The target was an MRH domain of the human cation-independent mannose-6-phosphate receptor, which delivers enzymes to lysosomes. The site in question consisted mostly of loops, with a few strand residues alongside, and offered a mix of aromatic, proline and polar side chains.

Target sequence: DDCQVTNPSTGHLFDLSSLSGRAGFTAAYSEKGLVYMSICGENENCPPGVGACFGQTRISVGKANKRLRYVDQVLQLVYKDGSPCPSKSGLSYKSVISFVCRPEARPTNRPMLISLDKQTCTLFFSWHTPLACEQ

The binder was a nanobody, starting from this sequence: EVQLVESGGGLVQPGGSLTLSCAASGFTFSDYYMAWYRQAPGKKRELVAGITSSGSTYYMDSVKGRFTISRDNAKNSVYLQMNSLRAEDTAVYYCAAADEDDLDSGLYWGQGTLVTVSS

Computed backbone of the complex, before any changes:
């Protein structure tokens, strides 16, 4: 677990470690709400060990890890075991961060919240970055 | 008028126990997410424990197995039982309430109660 994963079909090494850091990034989730997040590590604005959290309450939407995955041609980081989800008893929040190839992405690029699925208590984020490109 | 009033803080030796209480009024208590936060001098306020309206609980890793959050909807109260206290648990503890439909909306805070863990 080192924020890297190899495409087994091509041998390409994806390495997102340059996006890591406790300062992290923000994404809006509502008109006034935001989510703090770090890639492959905990975020300084969230509880210890937490990779992403709601901004005002600091409620966890997933524990940090460095387990980058390449599954079904999708580069993803999944933060699980967040706080209990109020909308679905028995579930905890989790965050799925998908990284999409954008060869000319700007250095100020940031994650974008795509949706919050209350049935699965999952926050889906997309991040456009040249680091997700094989060429 | 929304009010959250904490009580039960104090001075305790390492290894000791305290129970914090928070009495709530001014909103439909049984519908709200309730939580305890703490803030030590010079540190950021951190979420210690939370409990949903249905009773599901969250704990920060450093307090799991030592702290227990509970709620009594009939008394509009939330509690934090703190056992096996350590010096690093020293902080002002705040009760908070959040609307479960938007966890950054409708956030209410109590005034805080000081917990000091010292020999």
């Amino acid at each position: 677990d080192d924020c890297q994963v190899t495409n087994p079909s091509t041998g390409h090494l994806f390495d997102l470690s340059s996006l890591s850091g406790r300062a992290g990034f923000t994404a809006a989730y509502s008109e006034k709400g935001l989510v703090y997040m770090s890639i492959c590590g905990e975020n300084e604005n969230c509880p210890p060990g937490v990779g992403a959290c709601f901004g005002q309450t600091r409620i966890s939407v997933g524990k940090a890890n460095k387990r980058l995955r390449y599954v079904d041609q999708v580069l993803q980081l999944v933060y699980k075991d967040g706080s209990p989800c109020p909308s679905k008893s028995g579930l905890s929040y989790k965050s799925v961060i998908s990284f999409v190839c954008r060869p000319e992405a700007r250095p100020t690029n940031r994650p974008m919240l795509i949706s919050l699925d209350k049935q699965t208590c999952t926050l889906f984020f997309s991040w456009h970055t040249p680091l997700a490109c094989e060429q | 008028e929304v009010q959250l009033v904490e009580s039960g803080g104090g001075l305790v030796q390492p290894g000791g126990s305290l129970t914090l209480s928070c009495a709530a009024s001014g909103f439909t208590f049984s519908d709200y997410y309730m939580a305890w936060y703490r803030q030590a001098p010079g540190k950021k306020r951190e979420l210690v424990a939370g409990i949903t309206s249905s009773g599901s609980t969250y704990y920060m890793d450093s307090v799991k197995g030592r702290f227990t959050i509970s709620r009594d909807n009939a008394k509009n109260s939330v509690y934090l039982q703190m056992n096996s206290l350590r010096a690093e648990d020293t902080a002002v503890y705040y009760c908070a309430a959040a609307d479960e439909d938007d966890l950054d909306s409708g956030l209410y805070w109590g005034q805080g109660t000081l917990v000091t863990v010292s020999s």

All structures and outcomes here were computed, not measured in an experiment. Residues are numbered sequentially along each chain, without an antibody numbering scheme. Each variant was built on the best design so far, called the baseline, and compared with it.

## Variant 1: S56I+L103F+D104R

The starting design had no reliable pose on the target, so the original contacts of S56 in CDR2 and of L103 and D104 in CDR3 were unknown. With S56I+L103F+D104R, the binder was predicted to bind less tightly. It could not be placed reliably either, leaving no contacts to explain the drop.

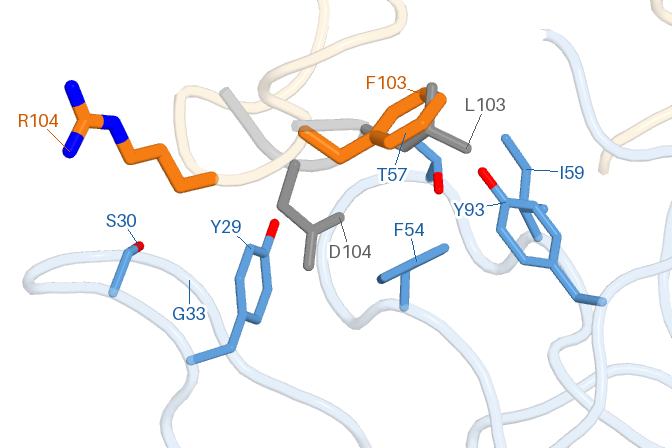
D104R and L103F near target Y29, F54, I59 and Y93, with the old binder laid onto the new pose, old side chains in gray, new ones in orange and target residues in blue. These views use one predicted model apiece and draw its polar contacts as dashes; the discussion ignores those that don't recur across predictions.

## Variant 2: D104Y

D104Y alone exchanged the CDR3 aspartate, whose partners were unknown, for a large, neutral aromatic residue. In the predictions, this variant performed worse than the baseline. Its pose remained uncertain, and the starting design was kept.

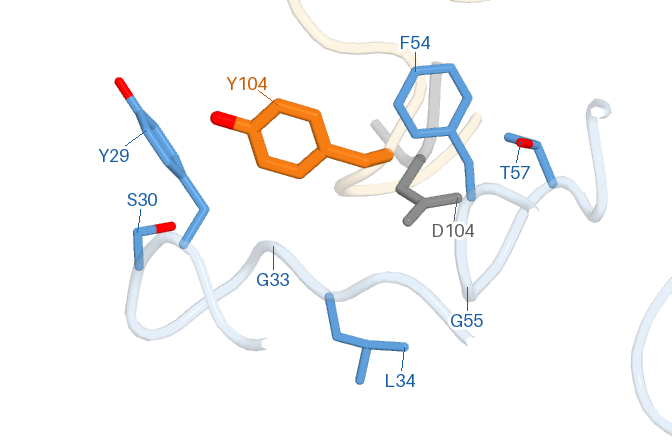
D104Y with target Y29, S30, F54 and T57.

## Variant 3: S54N+D102N

S54N+D102N put asparagines into CDR2 and CDR3, again at positions without established contacts. The calculations suggested that binding would probably be improved, and this became the baseline.

The binder now had a credible pose, in which N54 grazed target P86 and S89 while N102 made no lasting contact. The longer side chain at 54 or the loss of negative charge at 102 may have helped, but such sparse contacts could not settle it.

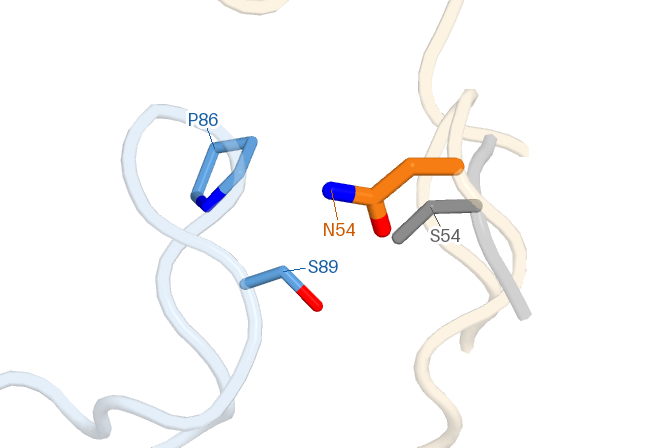
S54N beside target P86 and S89.

## Variant 4: N54S+N102D+G106E

N54S+N102D+G106E reversed both asparagine substitutions and replaced a CDR3 glycine that lightly touched target Q56. This binder was computed to bind more weakly than the baseline, and it had no dependable pose. That was consistent with the asparagine pair mattering, although the new glutamate may have contributed.

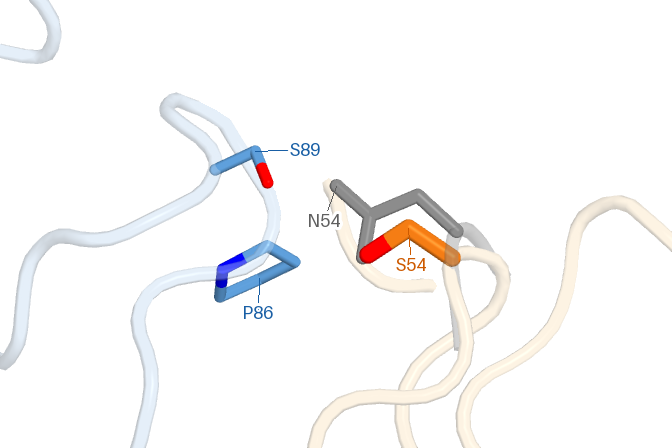
N54S beside target P86 and S89.

## Variant 5: S56V+N102D

Binder S56 rested against target P84, while N102 had no steady partner. With S56V+N102D, the modelled binder appeared to bind far less tightly and lost its defined pose. A branched valine might have crowded the proline, or the restored charge might have been unfavorable, but the two effects were not separated.

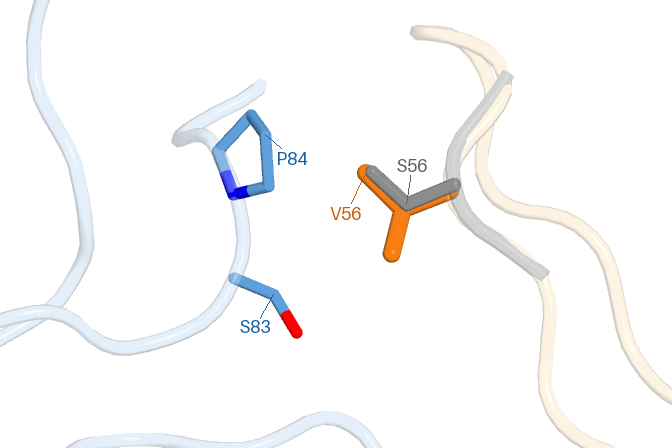
S56V near target S83 and P84, with the old binder laid onto the new pose.

## Variant 6: T52S+L103R+D104R

T52S+L103R+D104R changed both CDR2 and CDR3. Binder T52 lay against target P86, and D104 against target Y29 and F54. Binder L103 nestled among target F54, I59, P86 and Y93, with a backbone hydrogen bond to target T57.

The variant was predicted to perform far worse than the baseline, and no convincing pose emerged. Adjacent arginines were plausibly a poor match for such a hydrophobic patch, though T52S could share the blame.

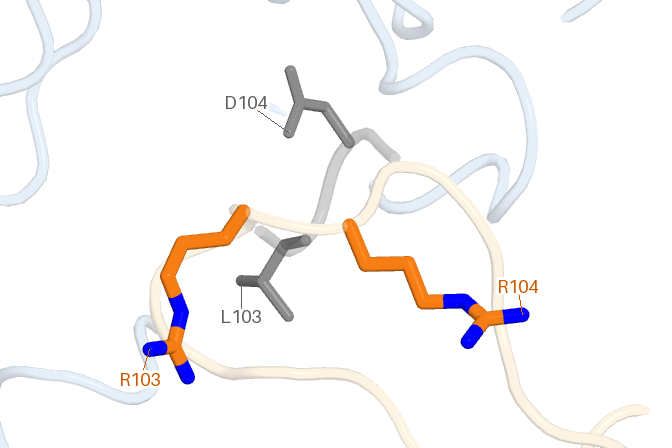
L103R and D104R, with the old binder laid onto the new pose and no target residue near enough to draw.

## Variant 7: L103R+D104P+S105T

L103R+D104P+S105T rewrote the same CDR3 pair along with S105, which brushed target Q56. According to the calculations, binding would probably be severely compromised. The binder could no longer be placed with confidence. Likely causes included a charge at the leucine's hydrophobic position and a proline restricting the loop's backbone.

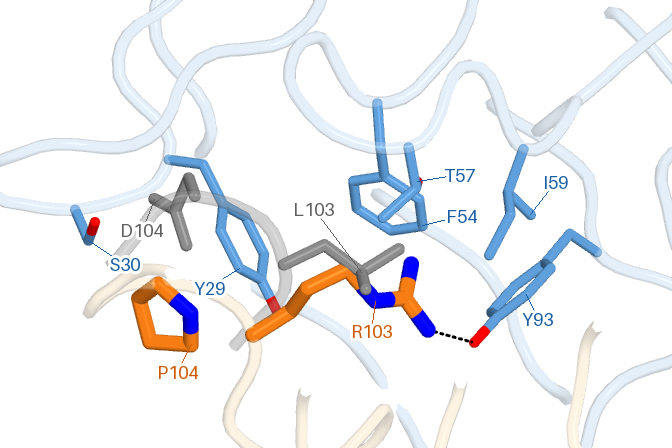
D104P and L103R near target Y29, F54, I59 and Y93, with the old binder laid onto the new pose.

## Variant 8: T52N+T57F+Y58F

T52N+T57F+Y58F lay entirely in CDR2. Binder T52 leaned on target P86, binder T57 grazed target P84, and binder Y58 skimmed target P47, S83 and P84. This binder was predicted to bind slightly more strongly than the baseline, and all three substitutions were carried forward.

N52 kept the contact with target P86 and added a hydrogen bond to the backbone of target P84. Binder F58 settled against target S83 and P84, while F57 stayed peripheral. Elsewhere, binder N54 gained a hydrogen bond to the backbone of target P86 and binder M60 met target P47, though L103 left target P86. Proline offers a backbone carbonyl that an amide can donate to, which may explain the small gain, but no substitution was tested alone.

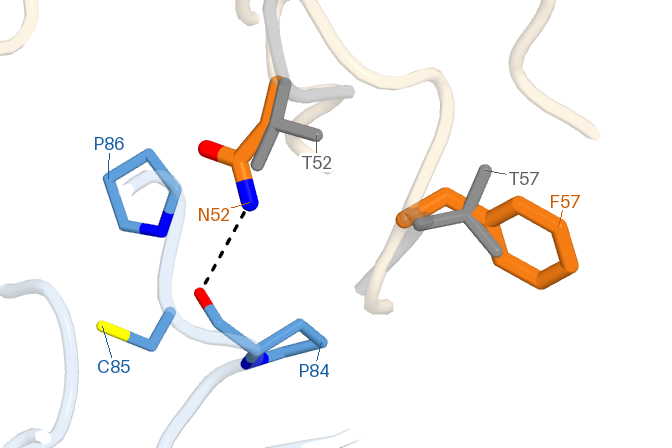
T52N and T57F with target P84, C85 and P86.

## Variant 9: N52T+D104Y+L107V

Binder N52 held the backbone of target P84, D104 now touched target Y29 and G33 and hydrogen bonded to target S30, and L107 in CDR3 rested on target T57. With N52T+D104Y+L107V, the modelled binder appeared to bind about as tightly, so the baseline stayed.

Y104 lay against target Y29 and S30, V107 against target Q56 and T57, and both made backbone hydrogen bonds to target Q56, as did binder G106. The framework gained contacts with target T57 and N45 but lost target P47, and T52 lacked the asparagine's hydrogen bond. Gains and losses may have cancelled.

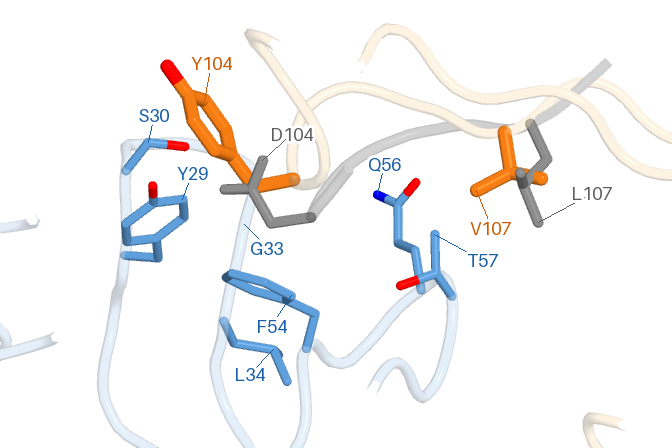
D104Y and L107V with target Y29, S30, Q56 and T57.

## Variant 10: L103G+D104P+L107Q

L103G+D104P+L107Q replaced the aspartate beside target Y29 and two leucines, L103 on target F54 and I59 and L107 on target T57. The variant performed far worse than the baseline in the predictions, with no trustworthy pose. Stripping out hydrophobic side chains while altering backbone flexibility probably undermined the fit of CDR3.

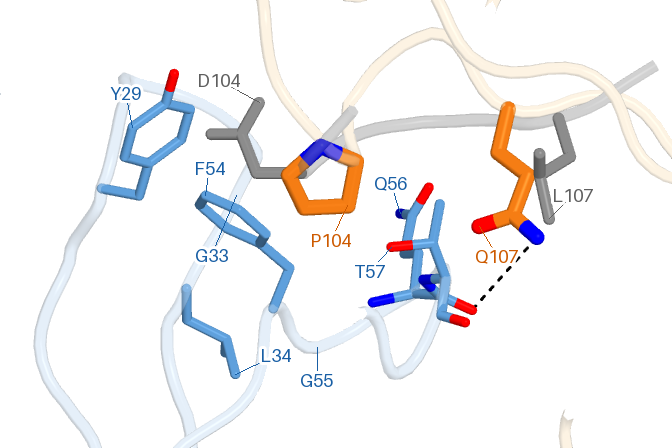
D104P and L107Q with target Y29, F54, Q56 and T57.

## Variant 11: D104N

D104N removed a charge while nearly preserving the shape of the residue that contacted target Y29, S30 and G33. Binding was expected to be improved, and this became the baseline.

N104 gave up those contacts, including the hydrogen bond, and lay against target F54. A neutral amide was probably easier to bury beside that ring than a carboxylate. Neutrality was no guarantee, however, since D104Y had set the starting design back.

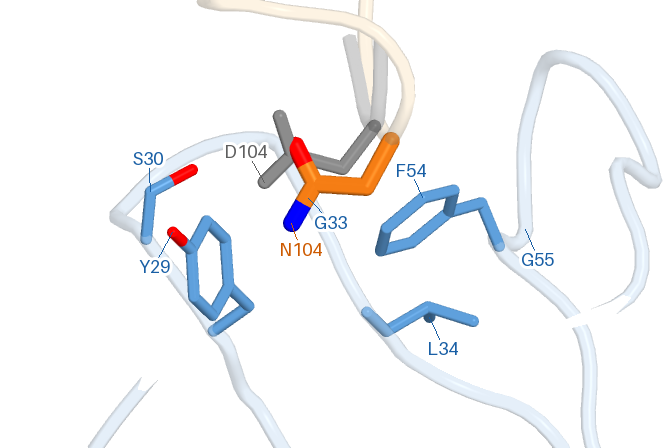
D104N with target Y29, S30, G33 and F54.

## Variant 12: S56F+F58L+D101E

S56F+F58L+D101E altered binder S56, on target P84, and binder F58, on target S83 and P84. It also lengthened D101 in CDR3, which formed a salt bridge with target K118. This binder was computed to bind far more weakly than the baseline, and its placement became uncertain. Every variant with a bulkier residue at binder position 56 had fared worse, hinting at limited room, but each carried other substitutions too.

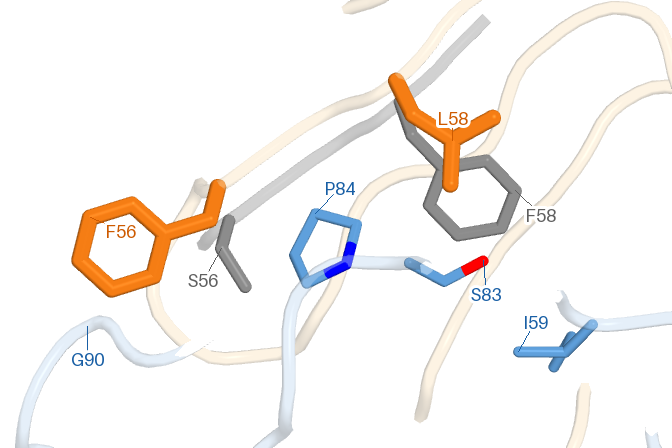
F58L and S56F with target I59, S83, P84 and G90.

## Variant 13: E100M

E100, in the binder's CDR3, sat against target P86. With E100M, the binder was predicted to bind far less tightly and had no reliable pose. This single substitution showed that the glutamate mattered in the model, although its contact did not explain why, as methionine can also lie against proline. It may have supported the shape of the loop.

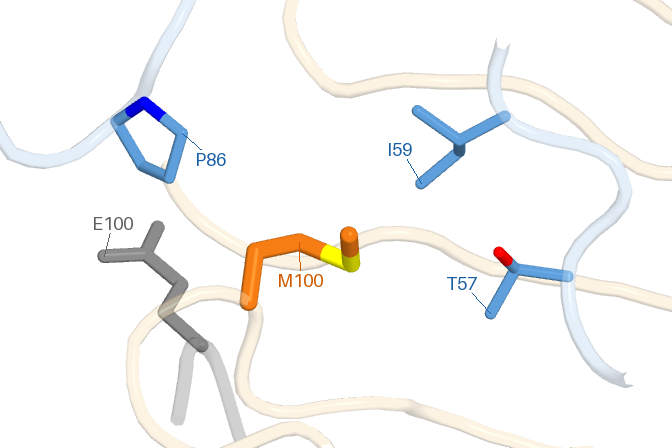
E100M with target T57, I59 and P86.

## Variant 14: F58Y+N104Y+L107V

F58Y+N104Y+L107V changed the binder residues resting on target S83 and P84, target F54, and target T57, respectively. The variant was predicted to perform far better than the baseline and took its place.

Y104 spread across target F54, T57, I59 and Y93, a largely hydrophobic surface well suited to an aromatic ring. V107 met target Q56, and L103 left target I59 for target Y29, adding a backbone hydrogen bond there. Binder N54 also packed against target P86. The restored Y58 made only glancing contact, and the binder lost both the D101 salt bridge and the M60 contact.

A better-seated CDR3 was the likely reason, but context mattered. Variant 9 had also carried Y104 and V107, alongside T52 and F58, and had merely tied an earlier baseline.

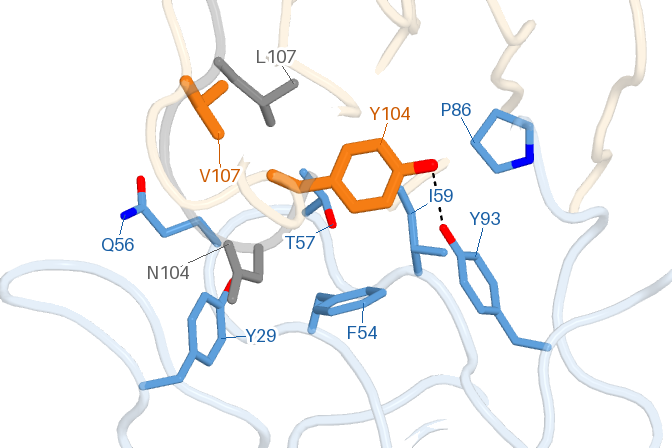
N104Y and L107V with target F54, Q56, T57, I59 and Y93.

## Variant 15: N54F+L103S

N54F+L103S replaced the asparagine bonded to the backbone of target P86 and the leucine lying on target Y29 and F54. The prediction was that binding would be badly compromised.

The new phenylalanine stretched along target P86 through S89 but could not make the hydrogen bond. S103 kept its hold on target Y29 but lost target F54. The binder's N52 hydrogen bond and the packing of S105 and V107 also disappeared. The extra aromatic contact apparently could not repay these losses, which either substitution might have caused.

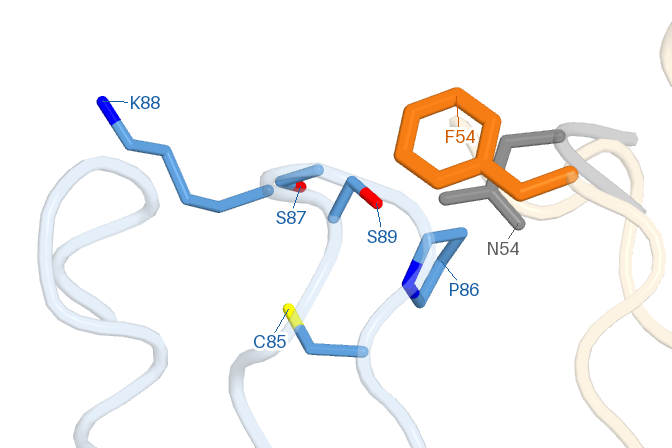
N54F alongside target C85, P86, S87, K88 and S89.

## Variant 16: L103Y

L103Y put an aromatic ring in place of the same leucine on target Y29 and F54. This binder was computed to bind about as strongly as the baseline, so leucine was kept.

Y103 preserved the leucine's contacts and reached target L116 and K118. The binder's D101 salt bridge returned, its L47 touched target I59, and Y104 reached target P86. The position seemed to have room for a larger residue, but the added contacts brought no clear benefit.

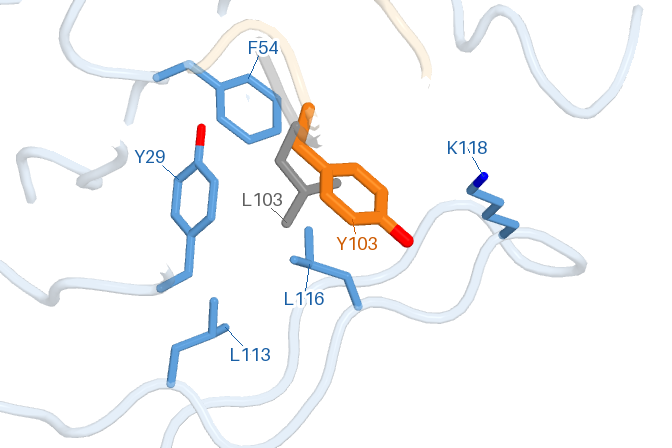
L103Y with target Y29, F54, L113, L116 and K118.

## Variant 17: V107L

Binder V107 sat against target Q56. With V107L, which restored the original leucine, the modelled binder appeared to bind far less tightly.

Leucine moved to target T57, L103 lost its packing and hydrogen bond with target Y29, and binder N54 lost its packing on target P86. New framework contacts and the D101 salt bridge did not compensate. The shorter valine probably let CDR3 sit in a way that benefited other parts of the interface.

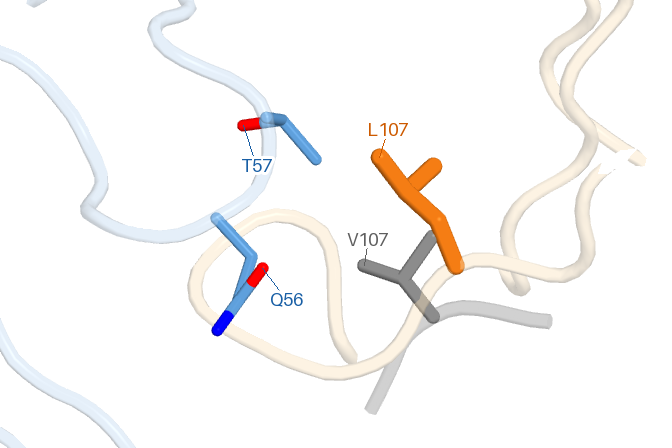
V107L with target Q56 and T57.

## What the predictions favored

The best design was variant 14, predicted to bind far better than the start and with a confidently modelled interface. Its net substitutions were T52N+S54N+T57F+D102N+D104Y+L107V.

Final sequence: EVQLVESGGGLVQPGGSLTLSCAASGFTFSDYYMAWYRQAPGKKRELVAGINSNGSFYYMDSVKGRFTISRDNAKNSVYLQMNSLRAEDTAVYYCAAADEDNLYSGVYWGQGTLVTVSS

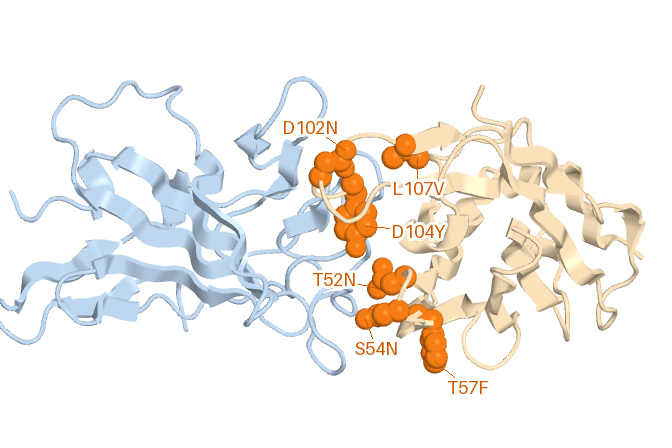
The whole final complex, with the target in pale blue, the binder in pale orange and side chains that differ from the start as orange spheres.

In CDR2, the predictions favored asparagines at 52 and 54, hydrogen bonding to the backbone of target P84 and P86, with a small serine at 56. These preferences came from combined substitutions, and binder F57 and N102 were carried along without a clear interface role. Binder Y33 and Y37, never varied, supported the interface at target I59 and T57.

In CDR3, they favored glutamate at 100, leucine or tyrosine at 103 against target Y29 and F54, and compact valine at 107 against target Q56, with S105 touching target Y29 and Q56. In that setting, position 104 suited a tyrosine covering target F54, T57, I59 and Y93.

The clearest things to avoid in the binder were methionine at 100 and a return to leucine at 107. With less certainty, the predictions also disfavored charged or very small residues at 103, arginine or proline at 104, phenylalanine at 54 and added bulk at 56.